Scientist: How does an antibody hold a surface that mixes greasy side chains, acidic loops and exposed backbone? That is the problem at this site on a bacterial TumE family protein, from a toxin-antitoxin system.

The target sequence is: MLILKLLSDADFIVSYEVHDYRQWDRGFYYNIRIVFIDSSMLIAREYIDEPQRDYSFHWQNSDNKLLKRWDNAPHYRELMTFPYHMHMESWVIESMVVSLEDVLTQIEGILKDKKS

The starting antibody Fv is: VH: QVQLPESGPRLVKPSETLSLTCSVSGESISSRDYLWTWIRQHPGKGLEWIGNINGRGFKLYSPSLKTRLTISIDTSKNQFYLRLNSATAADTAVYYCARLDFSPEGYIKQLGALDVWGQGTTVTVSS VL: DIVMTQSPLSLPVTPGEPASISCRSSQSLSESNINSSLDWYLQKPGQSPQLLIYLISNRASGVPDRFSGSGSGTYFTLKISRVEAEDVGVYYCMQLSIVSYTFGQGTKVEIK

In silico complex, binder last:
């Protein structure tokens, strides 16, 4: 998956910012923030050291309140989450095998449904 | 044939804003196959990437310039622009616009390639 | 930040002879990471840079087959099998990633 092409083709994405990026012989790691047309943001982290893959995709609104989260490493939730009451009130957590493209497709659907 | 002439003031005073225009001819700036790129070359030194923009306003900026940098696009004029605030002598360079090509033919497996370049314009930041 | 280091910085050549330029990256370009790549550019005297090689080894349109690129990991090479007078100029390697594009310092190729 070509991340730059994926992001540049998406008409619901304004920009992205890279907070960390590492690469080595068997894989890579990124931590990026993707800004959407409604000013919401996805904090996307993915670690690949073949065959291992870990990810965390954290979607929040412009007030930093959680909208939705996808990850396969549940212990990272406590490192990235807001105060405890936010877990109960504003979000759905999915522990499924997903790609960044899958997450962006879901976000696109939600953003375009709000406009229609 | 695609051409990318750069234009703008050749002399900029320190602390003022450096502003340049790239006028694209021979193709639409709105194509999904391309990102439009600014690159500069300091006197006697190598090349430095500044940032990209596409027809929808998607942007990626060099981390070192991000806080002073604005890149914008006007699809009706087929132009994209560079603004660099708070100019210093270190911003003296030849500035190029270039096309980052993502077309499926040969670049599908990479982050694009800079396949078309403008002629370059020299900007001097001096009192 | 990924740093690209070229060698040599100056390369005097005799027409008809082979030439080789190396480029080293501070981080390994993994074959499994399609979100990173390495290109080569040529800036002839008084001209803008032009794309020569993309994705390590692919020649751009119109580039003669005497130019070839190779490499993996942290080490990459541009070879000219038989140098011609028109090949003079400054050669740059460039890595690209989702972070940034980083050029080497350039290798000046000139006729001796």
């Amino acid at each position: 998956m070509l991340i730059l092409k994926l992001l540049s083709d998406a008409d619901f994405i304004v920009s992205y910012e890279v907070h960390d990026y590492r690469q080595w012989d068997r894989g890579f790691y990124y931590n990026i923030r993707i800004v959407f047309i409604d000013s919401s943001m996805l904090i996307a982290r993915e670690y690949i050291d073949e065959p291992q893959r870990d990810y965390s995709f954290h979607w929040q609104n412009s007030d930093n309140k959680l909208l939705k989260r996808w990850d396969n490493a549940p212990h990272y939730r406590e490192l990235m989450t807001f105060p405890y009451h936010m877990h109960m009130e504003s979000w759905v957590i999915e522990s499924m095998v997903v790609s960044l493209e899958d997450v962006l497709t879901q976000i696109e659907g939600i953003l375009k449904d709000k406009k229609s | 044939q695609v051409q990318l002439p750069e234009s703008g003031p050749r002399l900029v005073k320190p602390s003022e804003t450096l502003s340049l225009t790239c006028s694209v001819s021979g193709e639409s700036i709105s194509s999904r196959d391309y990102l439009w790129t600014w690159i500069r070359q300091h006197p006697g030194k190598g090349l430095e990437w500044i940032g990209n923009i596409n027809g929808r306003g998607f942007k990626l900026y060099s981390p070192s310039l991000k806080t002073r940098l604005t890149i914008s696009i006007d699809t009706s004029k087929n132009q994209f622009y560079l603004r660099l605030n708070s100019a210093t002598a270190a911003d003296t360079a030849v500035y190029y616009c270039a096309r980052l090509d993502f077309s499926p033919e040969g670049y599908i497996k990479q982050l694009g390639a800079l396949d078309v370049w403008g002629q370059g314009t020299t900007v001097t930041v001096s009192s | 930040d990924i740093v690209m280091t070229q060698s040599p910085l100056s390369l005097p050549v005799t027409p008809g002879e082979p030439a080789s330029i190396s480029c080293r990256s501070s981080q390994s370009l993994s074959e499994s990471n399609i979100n990173s790549s390495l290109d080569w550019y040529l800036q002839k005297p008084g001209q803008s840079p032009q794309l020569l090689i993309y994705l390590i080894s692919n020649r751009a349109s119109g580039v003669p087959d005497r130019f070839s690129g190779s490499g993996s990991g942290t080490y990459f090479t541009l070879k000219i099998s038989r140098v011609e007078a028109e090949d003079v100029g400054v050669y740059y390697c460039m890595q690209l990633s989702i972070v940034s594009y980083t050029f080497g310092q350039g290798t000046k190729v000139e006729i001796k």

Colleague: Every structure and outcome here is a computed prediction, not a measurement. Numbering is sequential along each chain, with no antibody scheme, and binder residues are marked heavy or light. At the start, the heavy chain sits around the target's first helix and Tyr16, while the light chain covers the amino terminus and the stretch from Val18 to Phe28.

Scientist: What does heavy L35N, in CDR-H1, do to affinity?

Colleague: It sharply reduces predicted affinity. Heavy Leu35 rests against target Leu4, and with asparagine the candidate has no reliable binding pose. A polar amide is probably a poor partner for that hydrocarbon side chain. The starting design remains the current lead.

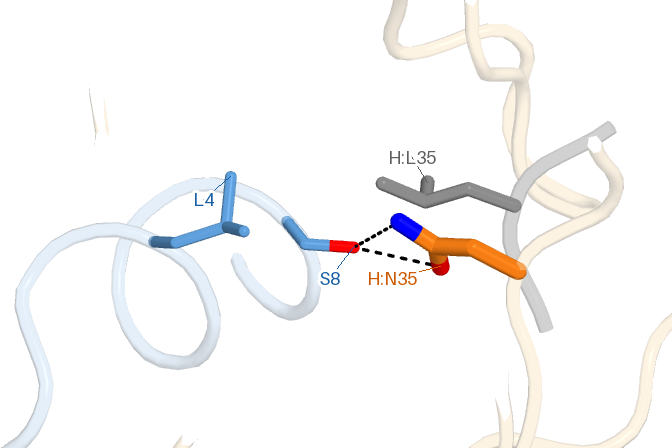
Heavy L35N beside target Leu4 and Ser8, with the old side chain gray, the new one orange and target residues blue. Each close-up shows one of several predicted models, with close polar atoms joined by dashes; the text follows the consensus of the predictions, so the two can differ.

Scientist: Does light V99G, in CDR-L3, improve binding, or is it a liability?

Colleague: It improves predicted binding, and this candidate becomes the current lead. Valine lies against target Val18 and Tyr21, whereas glycine only grazes Val18, and light Ile2 now meets Tyr21. Less contact at the mutated position doesn't explain a gain; perhaps the loop settles more easily without valine's branch.

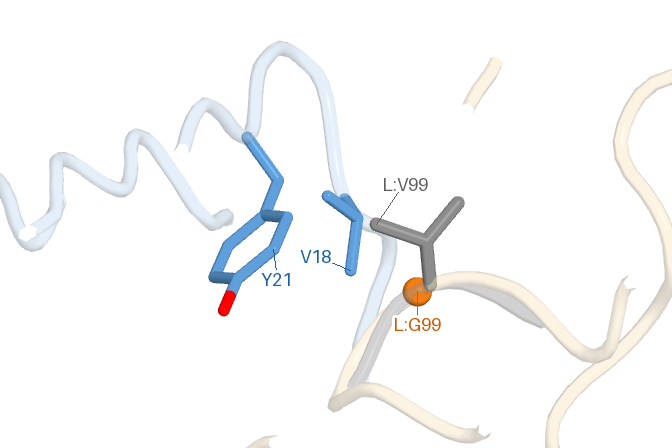
Light V99G with target Val18 and Tyr21.

Scientist: How would light S97N, in the same loop, change the interaction?

Colleague: It is predicted to strengthen it, so the mutation is carried forward. Both serine and asparagine sit against target Tyr21. The backbone of light Gln27 gains a hydrogen bond to target Gln23, while other contacts disappear, including light Ile2 with Tyr21 and heavy Leu111 with target Leu4. That exchange offers no clear explanation.

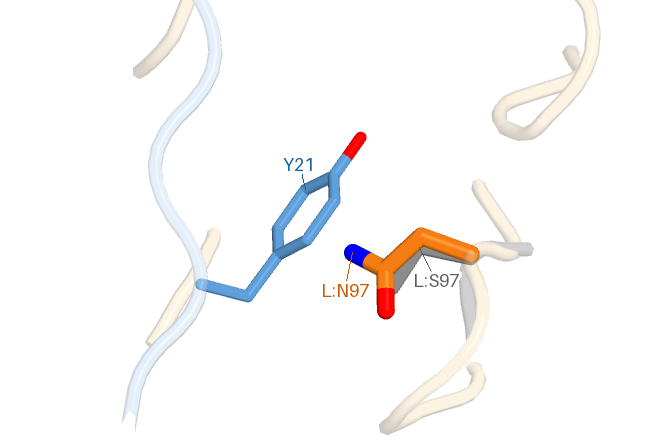
Light S97N with target Tyr21.

Scientist: Would light G99V hurt the binder's grip?

Colleague: Yes, modelled binding weakens, and glycine stays. Valine recovers its contacts with target Val18 and Tyr21, and the light chain adds hydrogen bonds to target Gln23, but heavy Phe58 loses touch with target Ile13 and Ser15. Glycine therefore beats valine with either serine or asparagine at light 97.

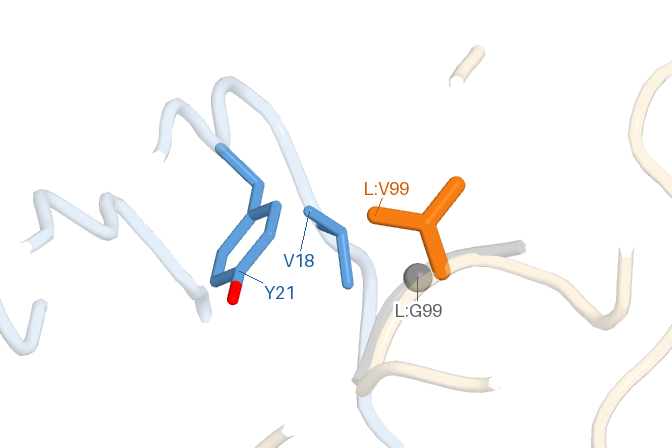
Light G99V with target Val18 and Tyr21.

Scientist: Does heavy K59S, in CDR-H2, weaken binding?

Colleague: Yes, severely in the prediction, so lysine is kept. Heavy Lys59 only brushes target Val14, Ser15 and Tyr16, yet the serine candidate cannot be placed on the target with confidence. Such faint contacts don't account for the loss, though lysine might help support the loop.

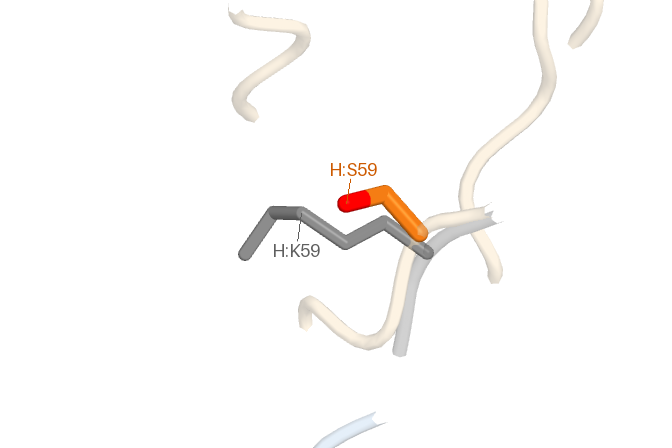
Heavy K59S laid onto the earlier design's pose, with no target residue near enough to draw.

Scientist: What is the expected affinity change for heavy R56K, also in CDR-H2?

Colleague: A decrease is expected, and the current lead stands. Arginine hydrogen-bonds to the backbone of target Ser8, Ala10 and Ile13 and leans on Asp11. Lysine keeps the Asp11 contact and adds a salt bridge there, but its backbone bond goes to Asp9 instead. Charge alone seems insufficient: arginine's broad guanidinium group can span backbone carbonyls in a way that lysine's amine cannot easily match.

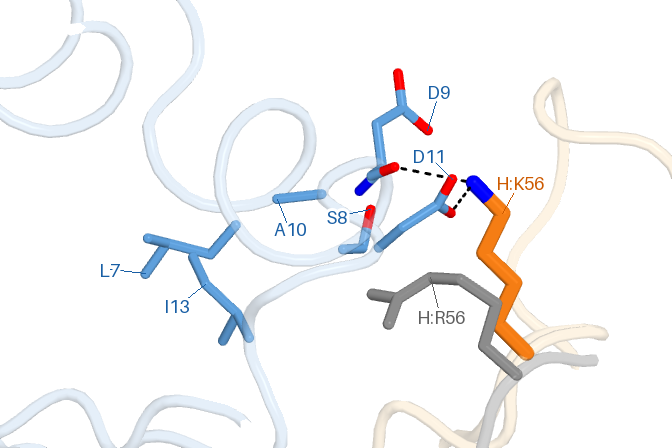
Heavy R56K with target Leu7 through Asp11 and Ile13.

Scientist: What does heavy L100A, in CDR-H3, do to affinity?

Colleague: It reduces computed affinity, so leucine stays. Heavy Leu100 just reaches target Leu4, and alanine makes no lasting target contact. Other contacts shift both ways, with light Asn35 losing its bond to the backbone of target Met1. Leucine's bulk may brace the surrounding loops.

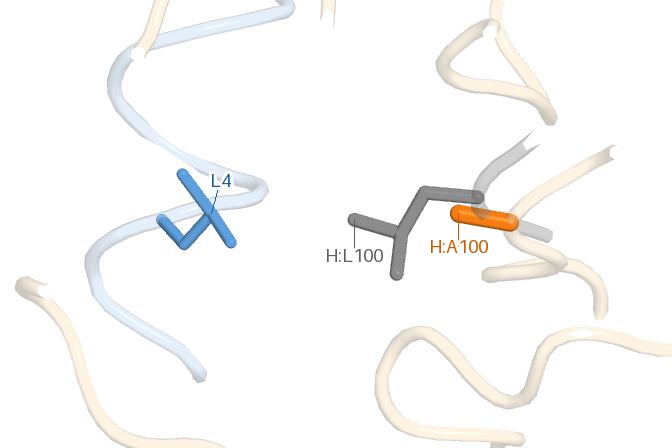
Heavy L100A with target Leu4.

Scientist: Is light N35E, in CDR-L1, an improvement or a liability?

Colleague: Neither; it is predicted to be about neutral and isn't adopted. Asparagine hydrogen-bonds to the backbone of target Met1 and Ile3. Glutamate keeps the Ile3 bond and lies against target Leu2, Ile3 and Phe28, while heavy Arg32 gains a salt bridge to target Asp9. Those gains plausibly offset the lost Met1 bond.

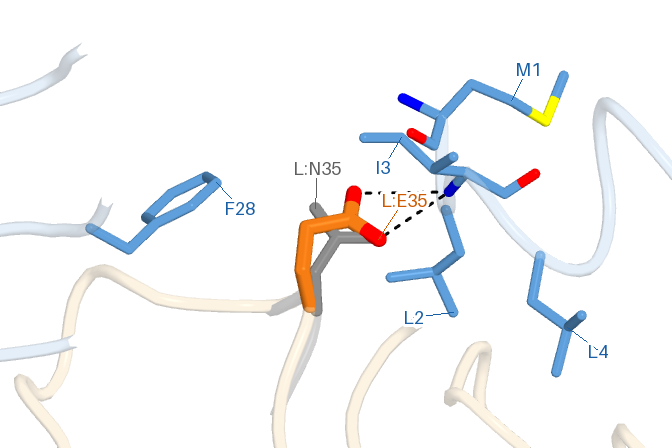
Light N35E with target Met1 through Leu4 and Phe28.

Scientist: How would heavy R56L change the interaction?

Colleague: It would greatly weaken it, according to the prediction, so arginine remains. No trustworthy pose emerges. Leucine's side chain can neither donate hydrogen bonds to the backbone of target Ser8, Ala10 and Ile13 nor complement Asp11. Lysine retains both a donor and a charge, which may be why it costs less.

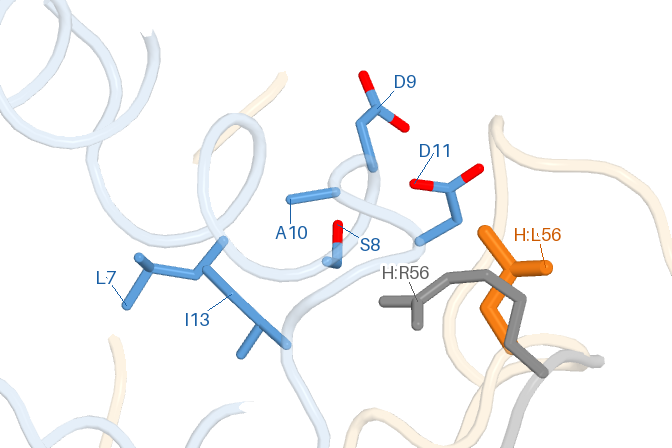
Heavy R56L laid onto the earlier design's pose, with target Leu7 through Asp11 and Ile13.

Scientist: Would heavy F102L, in CDR-H3, hurt the grip?

Colleague: Yes, predicted binding weakens, and the mutation is dropped. Both side chains press against target Leu4 and Lys5. Hydrogen bonds around the target's amino terminus rearrange, and heavy Asp33 gains a salt bridge to Lys5. The contacts leave the loss unexplained, though the flat ring may cover this part of the helix better.

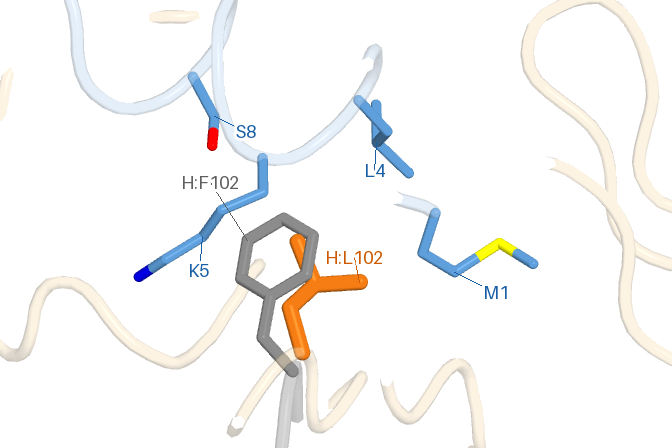
Heavy F102L with target Met1, Leu4, Lys5 and Ser8.

Scientist: Does heavy D33S, in CDR-H1, weaken binding?

Colleague: Yes, the predicted loss is large, so aspartate stays. In the current lead, heavy Asp33 makes only glancing contact with target Lys5, but with serine the pose becomes uncertain. Attraction to that lysine or a role in shaping the loop could matter; the contact alone doesn't settle it.

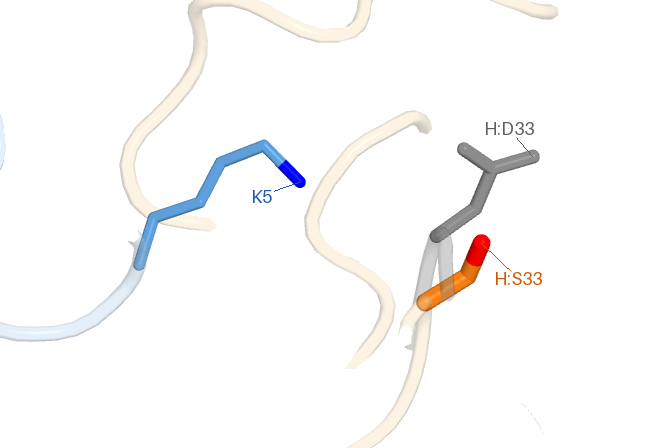
Heavy D33S with target Lys5.

Scientist: What affinity change is expected for heavy F58L, in CDR-H2?

Colleague: An increase is predicted, making this candidate the current lead. Phenylalanine spreads over target Leu4, Leu7, Ser8, Ile13, Ser15 and Tyr16, while leucine keeps only Ser15 and Tyr16. Heavy Asn54 gains a hydrogen bond to target Ser8, and the backbone of light Ile98 loses its bond to Tyr16. The smaller side chain may let its neighbours fit the helix better.

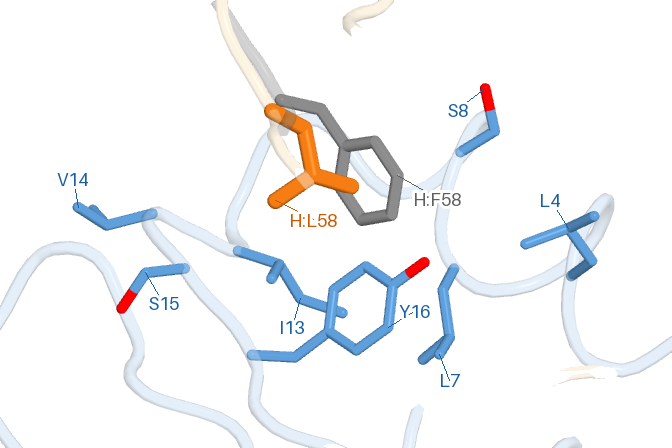
Heavy F58L with target Leu4, Leu7, Ser8 and Ile13 through Tyr16.

Scientist: What does light G99R do to affinity?

Colleague: It leaves modelled affinity about the same, and glycine is retained. Where glycine skims target Val18, arginine lies along Val18 and Tyr21, and light Ser30 gains contact with target Arg26. Since a long side chain is tolerated, valine's drawback is more plausibly its branching near the backbone than its size.

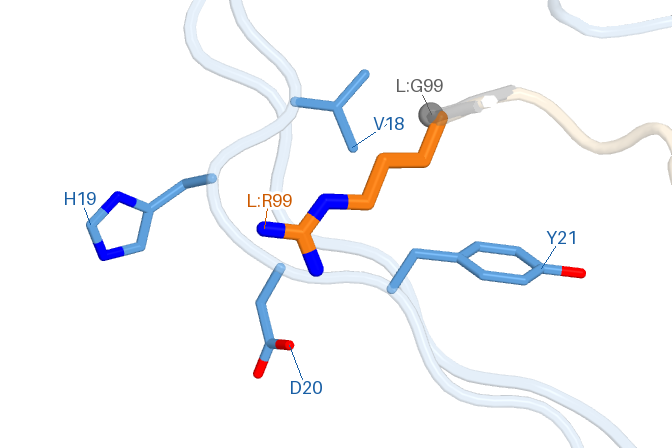
Light G99R with target Val18, His19, Asp20 and Tyr21.

Scientist: Does light S28L, in CDR-L1, improve binding, or is it a liability?

Colleague: It's a major liability in the prediction, so serine stays. Light Ser28 makes a backbone-to-backbone hydrogen bond with target Trp24 and also bonds to Asp25. Leucine still touches both residues but loses those bonds, and its backbone bonds to target Gln23 instead. Light Ile2 and Gln27 also lose contacts with Gln23. A small hydroxyl side chain probably keeps this loop aligned with the target.

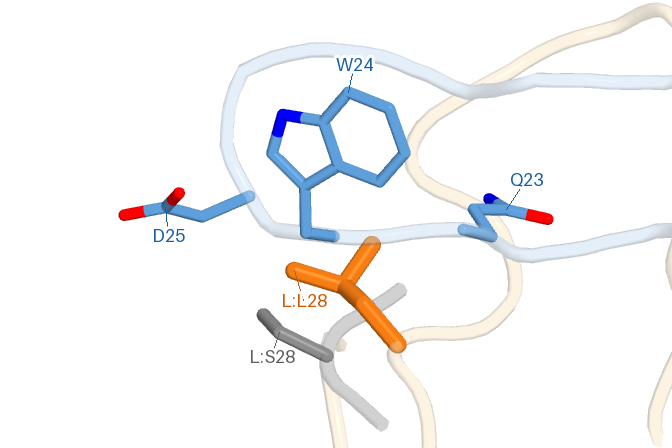
Light S28L with target Gln23, Trp24 and Asp25.

Scientist: Which design is best overall?

Colleague: The one combining heavy F58L with light S97N/V99G. Its predicted binding is far better than the starting design's, and its interface is modelled with confidence.

Its sequence is: VH: QVQLPESGPRLVKPSETLSLTCSVSGESISSRDYLWTWIRQHPGKGLEWIGNINGRGLKLYSPSLKTRLTISIDTSKNQFYLRLNSATAADTAVYYCARLDFSPEGYIKQLGALDVWGQGTTVTVSS VL: DIVMTQSPLSLPVTPGEPASISCRSSQSLSESNINSSLDWYLQKPGQSPQLLIYLISNRASGVPDRFSGSGSGTYFTLKISRVEAEDVGVYYCMQLNIGSYTFGQGTKVEIK

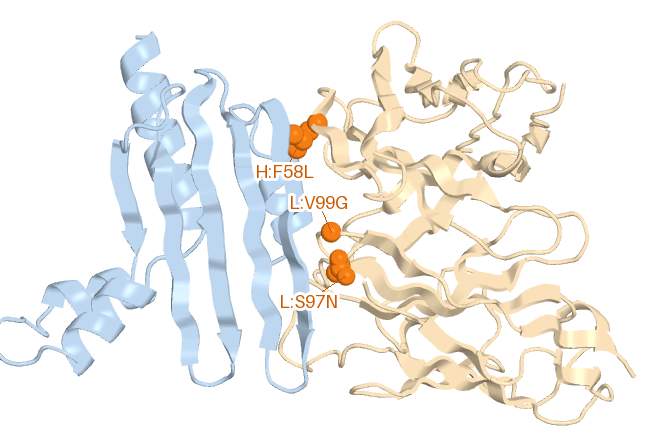
The whole final complex, with the target pale blue, the binder pale orange and side chains that differ from the start as orange spheres.

Scientist: So what does this target want from a binder?

Colleague: The predictions favor hydrophobic cover for target Leu4, from leucine at heavy 35 and phenylalanine at heavy 102. They also favor well-placed hydrogen bonds: arginine at heavy 56 for the backbone at the helix's end, and serine at light 28 for target Trp24 and Asp25. Leucine at either of those polar positions is costly.

More contact is not always better. Leucine is preferred over phenylalanine at heavy 58, beside target Tyr16. Near target Tyr21, the predictions favor asparagine at light 97 and glycine at light 99, where arginine is tolerated but valine is best avoided. Light 35 accepts asparagine or glutamate. Finally, they argue against trimming heavy Asp33, Lys59 or Leu100: each has little direct contact, yet shortening it lowers predicted binding.